Target, the 50S ribosomal protein L7ae-like protein: MSNEKVMHSSQYVVGLKETLKSLKKGTVSHLVIAQNTEIHLLTNVLLLAYQQEIPIEFSESKETLGKQYGIQVRATVVAHLKPAL

Starting design, a minibinder of 93 residues: SRIRRYRLWLRLFGKYRDHLRENPNSPEAVRQAVEFALTVIKDDFPGDPIMRRLYRQLLRLRENPGSPDAVEEAIELIIRIRRRIRRHLRAAL

Predicted complex (target, then binder):
């Protein structure tokens, strides 16, 4: 874990449902969204991320995002969590 | 930054427009695009009289998202919103 405890969260959640839960708790540091996710599925995520000024990155596809995080299925969104002190 | 945020909005409004074009008879597609637009205009462009006029048009569309012309009206409103955001972006550069 490079720079782990101070600079970056070692934790993340995957999927729209878990991302929404974490956004509502205010624990999200940034989002990675698969470009080919249907925009209508993202509306609430985007609005909450905007309200909290959370940075958004885009991954090329659901497949690419899944591979990036070692997930054996396609992923729509990954929410990185704020680091512990 | 405002510039990154305006570029993000242009990209996302483009995706909502494309989704509406792919779903020409969907009240849900209209509702989602309208809710997104209302939020962005209220929070990022509260003092812009052109955006305020677009906001009122979006409110009327929200009242009847299933009308026969609703999808085309939503697309037209998005085009006007995107044009106004581009003007704001140019002013910020």
């Amino acid at each position: 874990m490079s720079n782990e405890k101070v600079m970056h969260s070692s934790q993340y959640v995957v999927g729209l449902k878990e991302t929404l839960k974490s956004l509502k708790k205010g624990t999200v540091s940034h989002l990675v969204i698969a470009q080919n996710t249907e925009i209508h599925l993202l509306t609430n995520v985007l609005l909450l991320a905007y309200q909290q000024e959370i940075p958004i990155e885009f991954s090329e596809s659901k497949e690419t995002l899944g591979k990036q995080y070692g997930i054996q299925v396609r992923a729509t969104v990954v929410a990185h969590l704020k680091p512990a002190l | 930054s405002r510039i990154r945020r305006y570029r993000l909005w242009l990209r996302l409004f483009g995706k909502y427009r494309d989704h509406l074009r792919e779903n020409p008879n969907s009240p849900e597609a209209v509702r989602q695009a309208v809710e997104f637009a209302l939020t962005v205009i209220k929070d990022d462009f509260p003092g812009d009289p052109i955006m305020r006029r677009l906001y009122r048009q979006l409110l009327r569309l929200r009242e009847n998202p299933g009308s026969p012309d609703a999808v085309e009206e939503a697309i037209e409103l998005i085009i006007r919103i995107r044009r106004r955001i581009r003007r704001h972006l140019r002013a910020a550069l």

The site centred on a helical stretch of the target carrying Ile39, His40, Thr43, Leu46, Leu47 and Tyr50, bordered by Gln35 in a loop and Phe58 on a strand. The binder covered this largely nonpolar surface with its first helix (interface positions 5 to 19) and its second (32 to 44). All structures and outcomes here were computed by a prediction model, and none was measured. Throughout, replaced residues are the binder's, and the partners they touched are the target's. The starting design served as the initial running best.

The first mutant was R11F/Y16D/T39I. Arg11 had rested on target Phe58 and Thr39 on Leu47, while Tyr16 had touched Ile39 and hydrogen-bonded to Thr43. With these swapped in, the design ended up a weaker predicted binder. It could not be placed reliably on the target, though a carboxylate beside nonpolar Ile39 was a plausible cost.

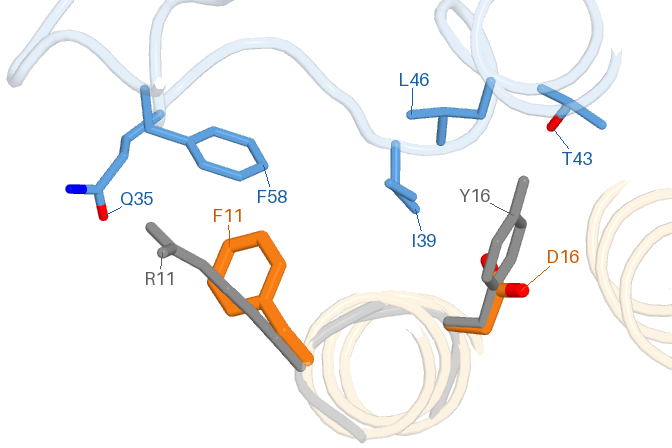
Y16D and R11F overlaid on the earlier pose near target Ile39, Thr43 and Phe58, with old side chains gray, new ones orange and target residues blue. Each close-up shows one of several predicted models, with close polar atoms joined by dashes; the discussion ignores those that don't recur across predictions.

R11L/L12F/K15Y altered Arg11, which lay on target Phe58, Leu12, on Leu46, and Lys15, which touched Ile39 and hydrogen-bonded to the Gln35 backbone. Its predicted effect was to weaken binding. No dependable pose emerged, so crowding by the two new rings was only a possible explanation.

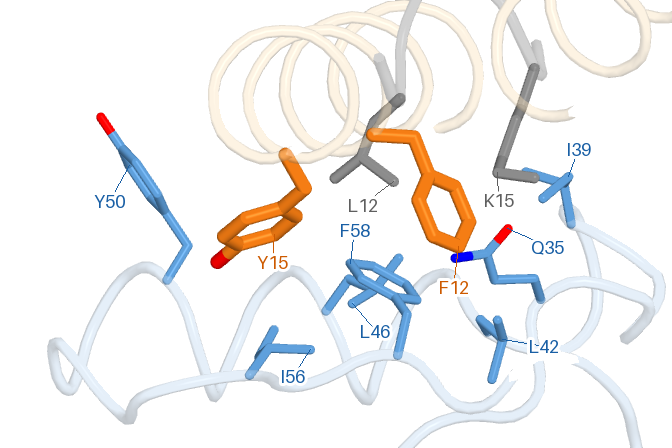
L12F and K15Y among target Gln35, Ile39, Leu46 and Phe58.

K15R/Y16H replaced two neighbours of target Ile39, which had also hydrogen-bonded to Gln35 and Thr43, respectively. With the pair in place, modelled binding fell. The binder's placement became uncertain, perhaps because even these related side chains moved the donor atoms away from their partners.

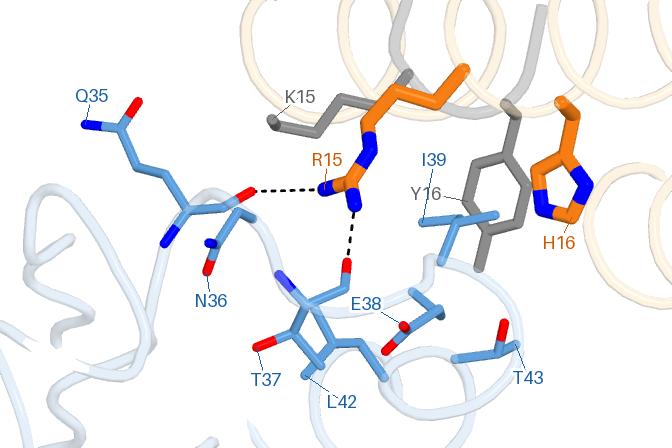
K15R and Y16H near target Gln35, Ile39 and Thr43.

L12R/D43N/D44L changed the leucine on target Leu46 and both aspartates on Tyr50, with which Asp44 had shared a hydrogen bond. Computed binding afterwards was weaker. The pose was unreliable, but arginine at position 12 would probably have brought a charge into a hydrophobic patch.

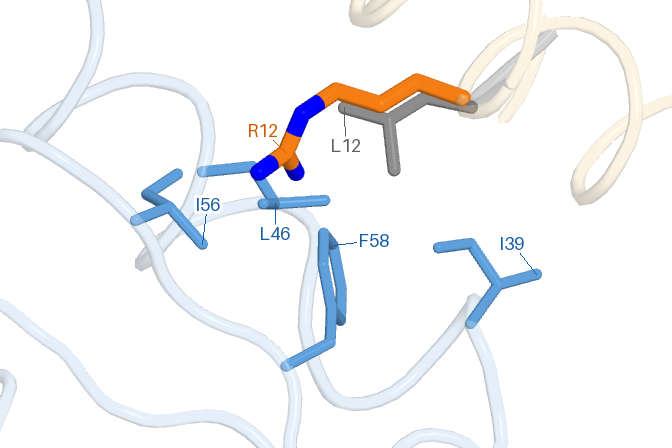
L12R overlaid on the earlier pose near target Leu46, Ile56 and Phe58.

In L12K/Y16Q/F36L, the outgoing Leu12 had touched target Leu46, Tyr16 had met Ile39 and Thr43, and Phe36 had covered Leu47. The swap left a weaker predicted binder. There was no settled pose to read, although all three replacements plausibly reduced the nonpolar cover over the target helix.

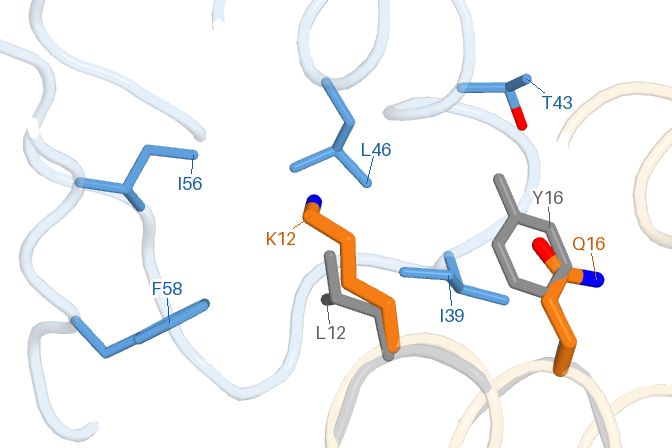
Y16Q and L12K overlaid on the earlier pose near target Ile39, Thr43 and Leu46.

R11H/K15W/D44L took Arg11 from target Phe58, Lys15 from Gln35 and Ile39, and Asp44 from Tyr50. What this did to modelled binding was weaken it. The new contacts could not be trusted, but removing two hydrogen-bonding side chains may have contributed.

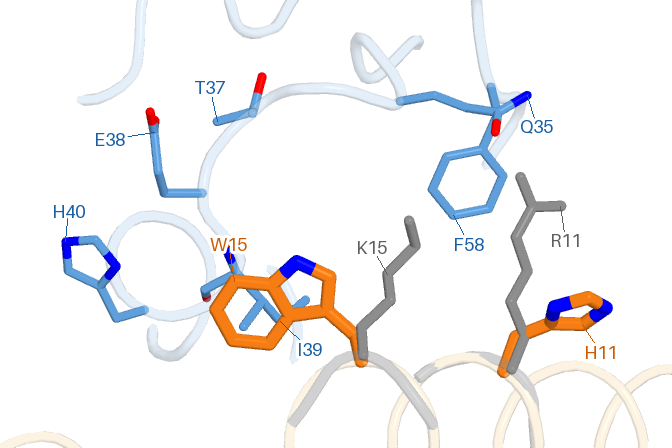
K15W and R11H overlaid on the earlier pose near target Gln35, Ile39 and Phe58.

L8N/R11F/D43F replaced Leu8 and Arg11, both on target Phe58, and Asp43, on Tyr50. With these in place, predicted binding rose sharply, and the mutant became the running best. Asn8 stayed against Phe58, Phe11 touched both Phe58 and Gln35, and Phe43 lay on Tyr50. Elsewhere, binder Leu12 reached Phe58, Gln32 reached Thr43 and Phe36 reached Leu46, while Arg5 left Tyr50. Giving each of these target aromatics a ring as a partner probably helped, but no single replacement could be credited, and R11F had also appeared in a losing mutant.

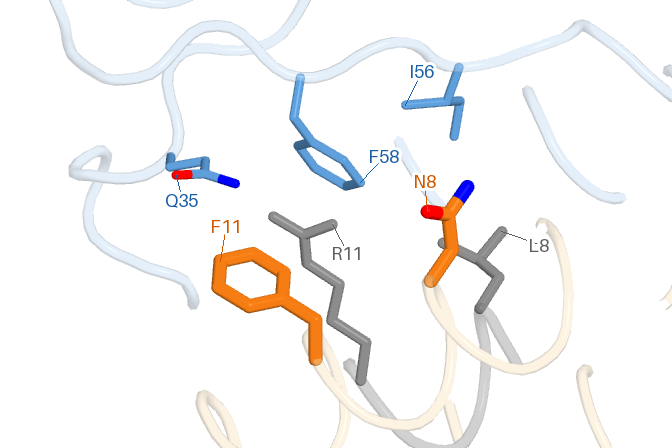
R11F and L8N beside target Gln35, Ile56 and Phe58.

T39Y/D44M changed Thr39, now against target Leu47 and Tyr50, and Asp44, hydrogen-bonded to Tyr50. Predicted binding afterwards was about the same, and neither replacement was kept. Tyr39 added contact with Gln51 and hydrogen bonds to the backbone of Tyr50 and Gln51, while Met44 only grazed Tyr50. Binder Leu12 and Phe36 gained contact with Tyr50 as Phe43 lost it, so gains and losses may have cancelled.

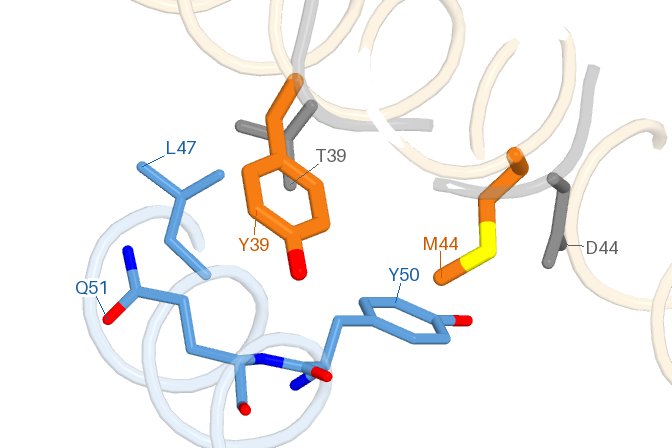
T39Y and D44M beside target Leu47, Tyr50 and Gln51.

In R5L/K15R, Arg5 had no lasting partner, whereas Lys15 held target Ile39 and the Gln35 backbone. The design ended up a weaker binder in the model. Leu5 likewise had no stable contact, and Arg15 kept lysine's partners while adding a hydrogen bond to the Thr37 backbone. The contacts did not explain the loss.

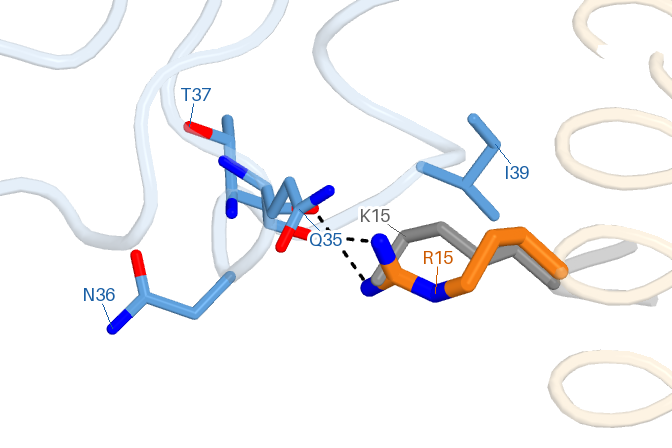
K15R beside target Gln35, Thr37 and Ile39.

N8A/F36L/D44L replaced Asn8 on target Phe58, Phe36 on Leu46 and Asp44 on Tyr50. Its computed effect was to weaken binding greatly. Ala8 still touched Phe58, Leu36 shifted to Leu47, Leu44 lay against Tyr50 and hydrogen-bonded to it through its own backbone, and binder Tyr16 gained Leu46. These modest shifts gave no clear reason for so large a drop.

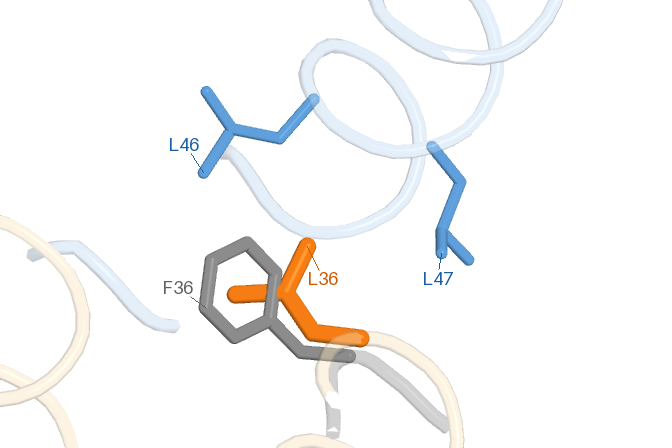
F36L beside target Leu46 and Leu47.

R5D/Y16H/D44P changed the unengaged Arg5, along with Tyr16 on target Ile39 and Thr43, and Asp44 on Tyr50. With all three in place, predicted binding stayed roughly level, and the running best stood. His16 kept Ile39 but lost the Thr43 hydrogen bond, and neither Asp5 nor Pro44 held a partner. Target Tyr50 again exchanged binder Phe43 for Leu12 and Phe36. The hydrogen bonds from positions 16 and 44 thus seemed dispensable in this setting.

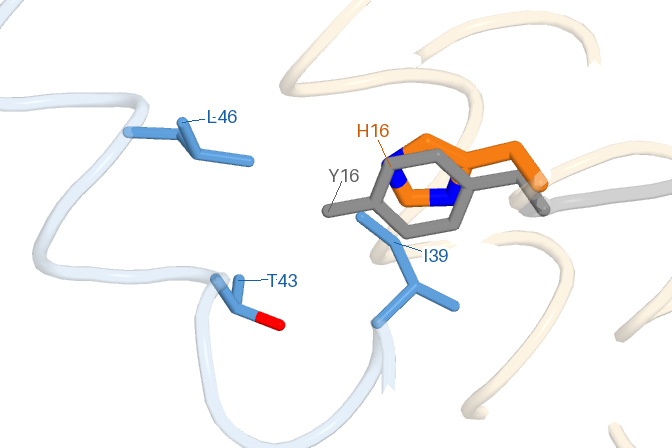
Y16H beside target Ile39, Thr43 and Leu46.

Y16I/E35V removed the same tyrosine from target Ile39 and Thr43, together with Glu35, which had only brushed Leu47. Modelled binding afterwards was far weaker, with no reliable pose. Since histidine had been tolerated, a branched side chain may have been a poor substitute for a flat ring at position 16, though E35V could have shared the blame.

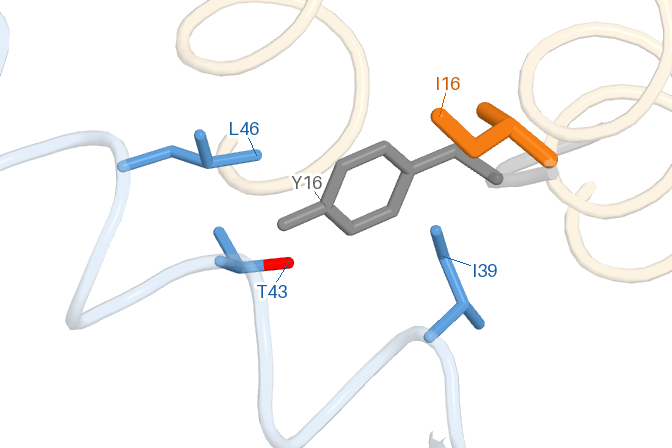
Y16I near target Ile39, Thr43 and Leu46.

In H19F/Q32M/F36Q, His19 had touched target Ile39 and His40, Gln32 had touched His40 and Thr43 and hydrogen-bonded to the His40 backbone, and Phe36 had covered Leu46. The swap produced a far weaker predicted binder. Phe19 and Met32 kept their neighbours, but the hydrogen bond vanished, and Gln36 sat on Leu46 and Leu47. Both the lost bond and a polar amide against two leucines were likely costs.

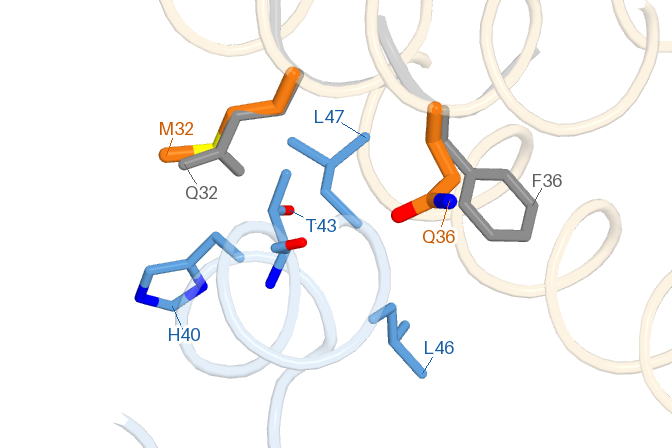
Q32M and F36Q beside target His40, Thr43, Leu46 and Leu47.

F36V/F43Y replaced the phenylalanines on target Leu46 and Tyr50, respectively. What it did to predicted binding was strengthen it, and both replacements entered the running best. Val36 settled on Leu47, Tyr43 spanned Tyr50 and Gln51, and binder Trp9 gained Leu46. A compact nonpolar residue at position 36 may have let the helices seat better, or the longer reach at 43 may have mattered.

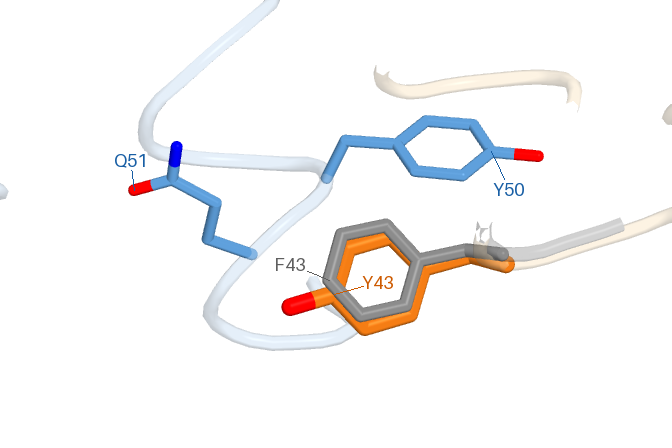
F43Y beside target Tyr50 and Gln51.

W9D/Y43F/D44R changed three residues around target Tyr50. Trp9 had also touched Leu46, Tyr43 had also touched Gln51, and Asp44 had supplied the hydrogen bond. With these in place, computed binding rose, and the mutant became the running best. Asp9 now hydrogen-bonded to Tyr50, Arg44 lay against it, and Phe43 kept both partners. Binder Leu12 gained Tyr50 and Tyr16 gained Leu46. Removing the bulky indole may have let the first helix close in as it took over the hydrogen bond.

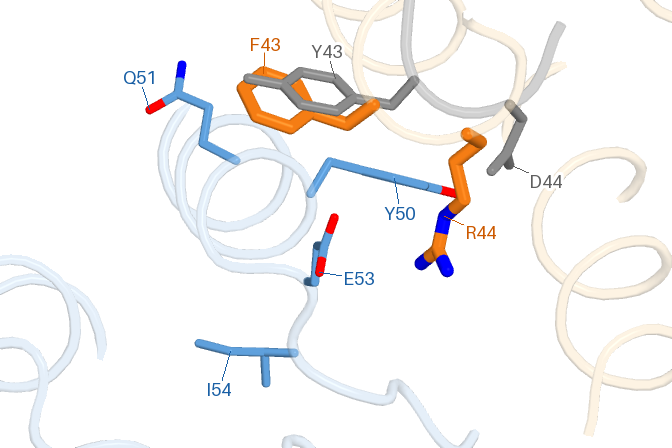
Y43F and D44R near target Tyr50, Gln51 and Glu53.

T39V/K42Y/R44Q replaced Thr39 and Arg44, both on target Tyr50, and Lys42, which had no regular partner. Predicted binding afterwards was about the same, so the mutant was set aside. Val39 touched Leu47 and Tyr50, Gln44 kept Tyr50, and Tyr42 remained unengaged. Binder Gln32 gained a hydrogen bond to Thr43 while Phe43 lost Tyr50, possibly an even trade.

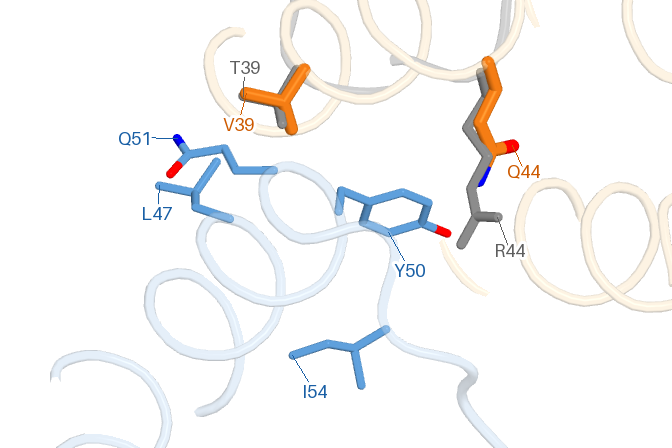
T39V and R44Q near target Leu47, Tyr50 and Gln51.

L12I/E35R/V36F changed Leu12, nestled among target Leu46, Tyr50 and Phe58, and Glu35 and Val36, both on Leu47. In the model, it ended up binding much like the running best, which was retained. Ile12 kept leucine's partners, Arg35 added a hydrogen bond to target Asn44, Phe36 met Leu46 and Tyr50, and binder Gln32 bonded to Thr43. These gains were perhaps offset as binder Arg4 lost a salt bridge with Glu57, Tyr16 lost Leu46 and Phe43 lost Tyr50.

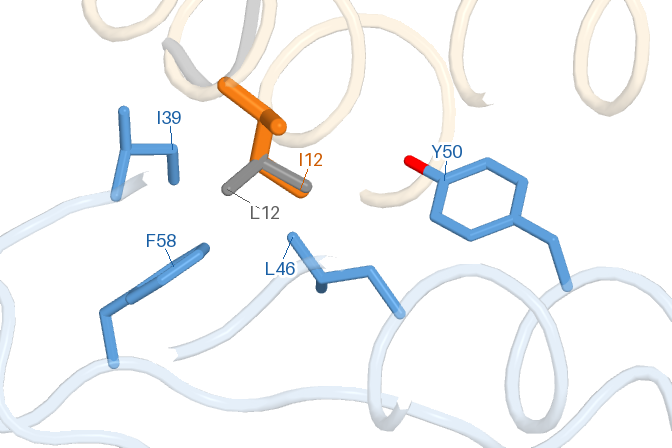
L12I among target Leu46, Tyr50 and Phe58.

K15I/H19Q/F43M took Lys15 from target Gln35 and Ile39, His19 from Ile39 and His40, and Phe43 from Tyr50 and Gln51. Its predicted effect was to weaken binding. Ile15 and Gln19 retained only Ile39, and Met43 lay against Gln51 and Glu53. Binder Arg4 also lost Glu57 and Leu12 lost Phe58, suggesting that the interface had loosened in several places.

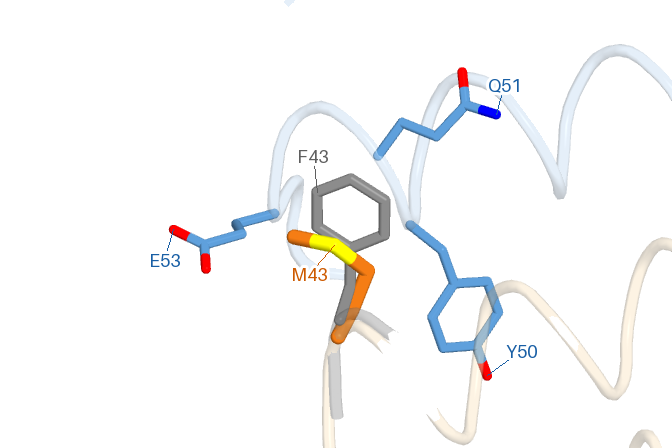
F43M beside target Tyr50, Gln51 and Glu53.

D9V/Y16T replaced Asp9, hydrogen-bonded to target Tyr50, and Tyr16, which covered Ile39 and Leu46 and bonded to Thr43. With the pair in place, modelled binding fell steeply. Val9 touched Tyr50 without a hydrogen bond, Thr16 scarcely reached Ile39, and binder Val36 moved from Leu47 to Thr43. Threonine was probably too short to fill the ring's space, and the lost bond at position 9 may have added to the cost.

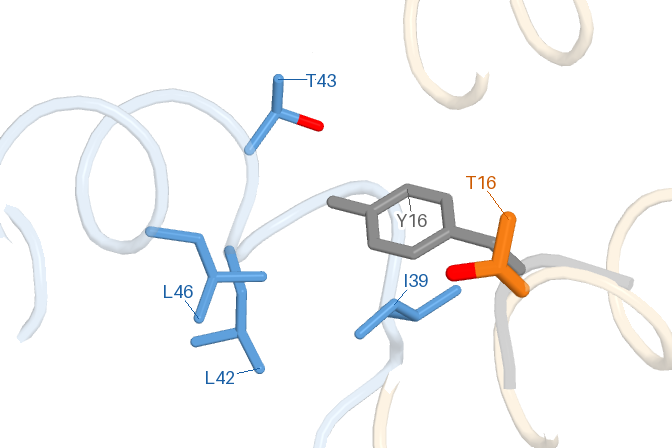
Y16T near target Ile39, Thr43 and Leu46.

The best design overall carried L8N/W9D/R11F/F36V/D43F/D44R relative to the start. It was predicted to bind far more strongly, and its interface was modelled with confidence.

Its sequence: SRIRRYRNDLFLFGKYRDHLRENPNSPEAVRQAVEVALTVIKFRFPGDPIMRRLYRQLLRLRENPGSPDAVEEAIELIIRIRRRIRRHLRAAL

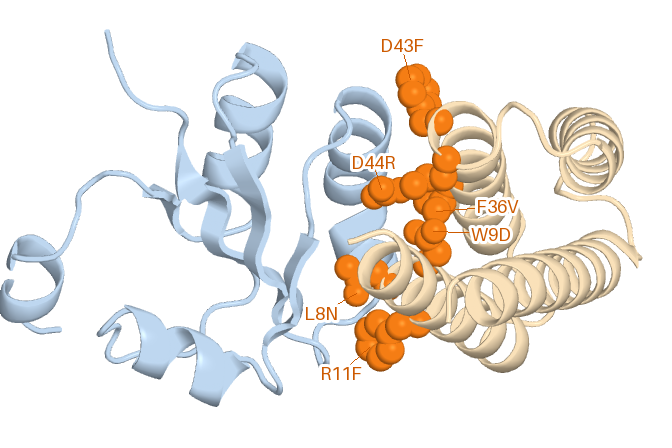
The whole final complex, with the target pale blue, the binder pale orange and side chains that differ from the start as orange spheres.

The predictions favored a nonpolar centre with aromatic rings around it. On the binder's first helix, that meant leucine or isoleucine at position 12, between target Leu46, Tyr50 and Phe58, and a ring at 16 over Ile39, tyrosine in the best design. Phe11 covered target Phe58. On the second helix, valine or phenylalanine suited position 36, and phenylalanine or tyrosine suited 43, beside target Tyr50 and Gln51. Polar anchors surrounded this core: binder Arg4 paired with Glu57 and Asp9 with Tyr50, while Asn8, Lys15 and Gln32 hydrogen-bonded to the target backbone at Ile56, Gln35 and His40, respectively. Binder His19 covered Ile39 and His40, and positions 39 and 44 accepted several kinds of side chain.

Because replacements always came in groups, the cautions were inferences too. The predictions disfavored mutants with a charge or a ring at binder position 12, no ring at 16, leucine or glutamine at 36, or leucine at 44, as well as every mutant that gave up Lys15 or His19.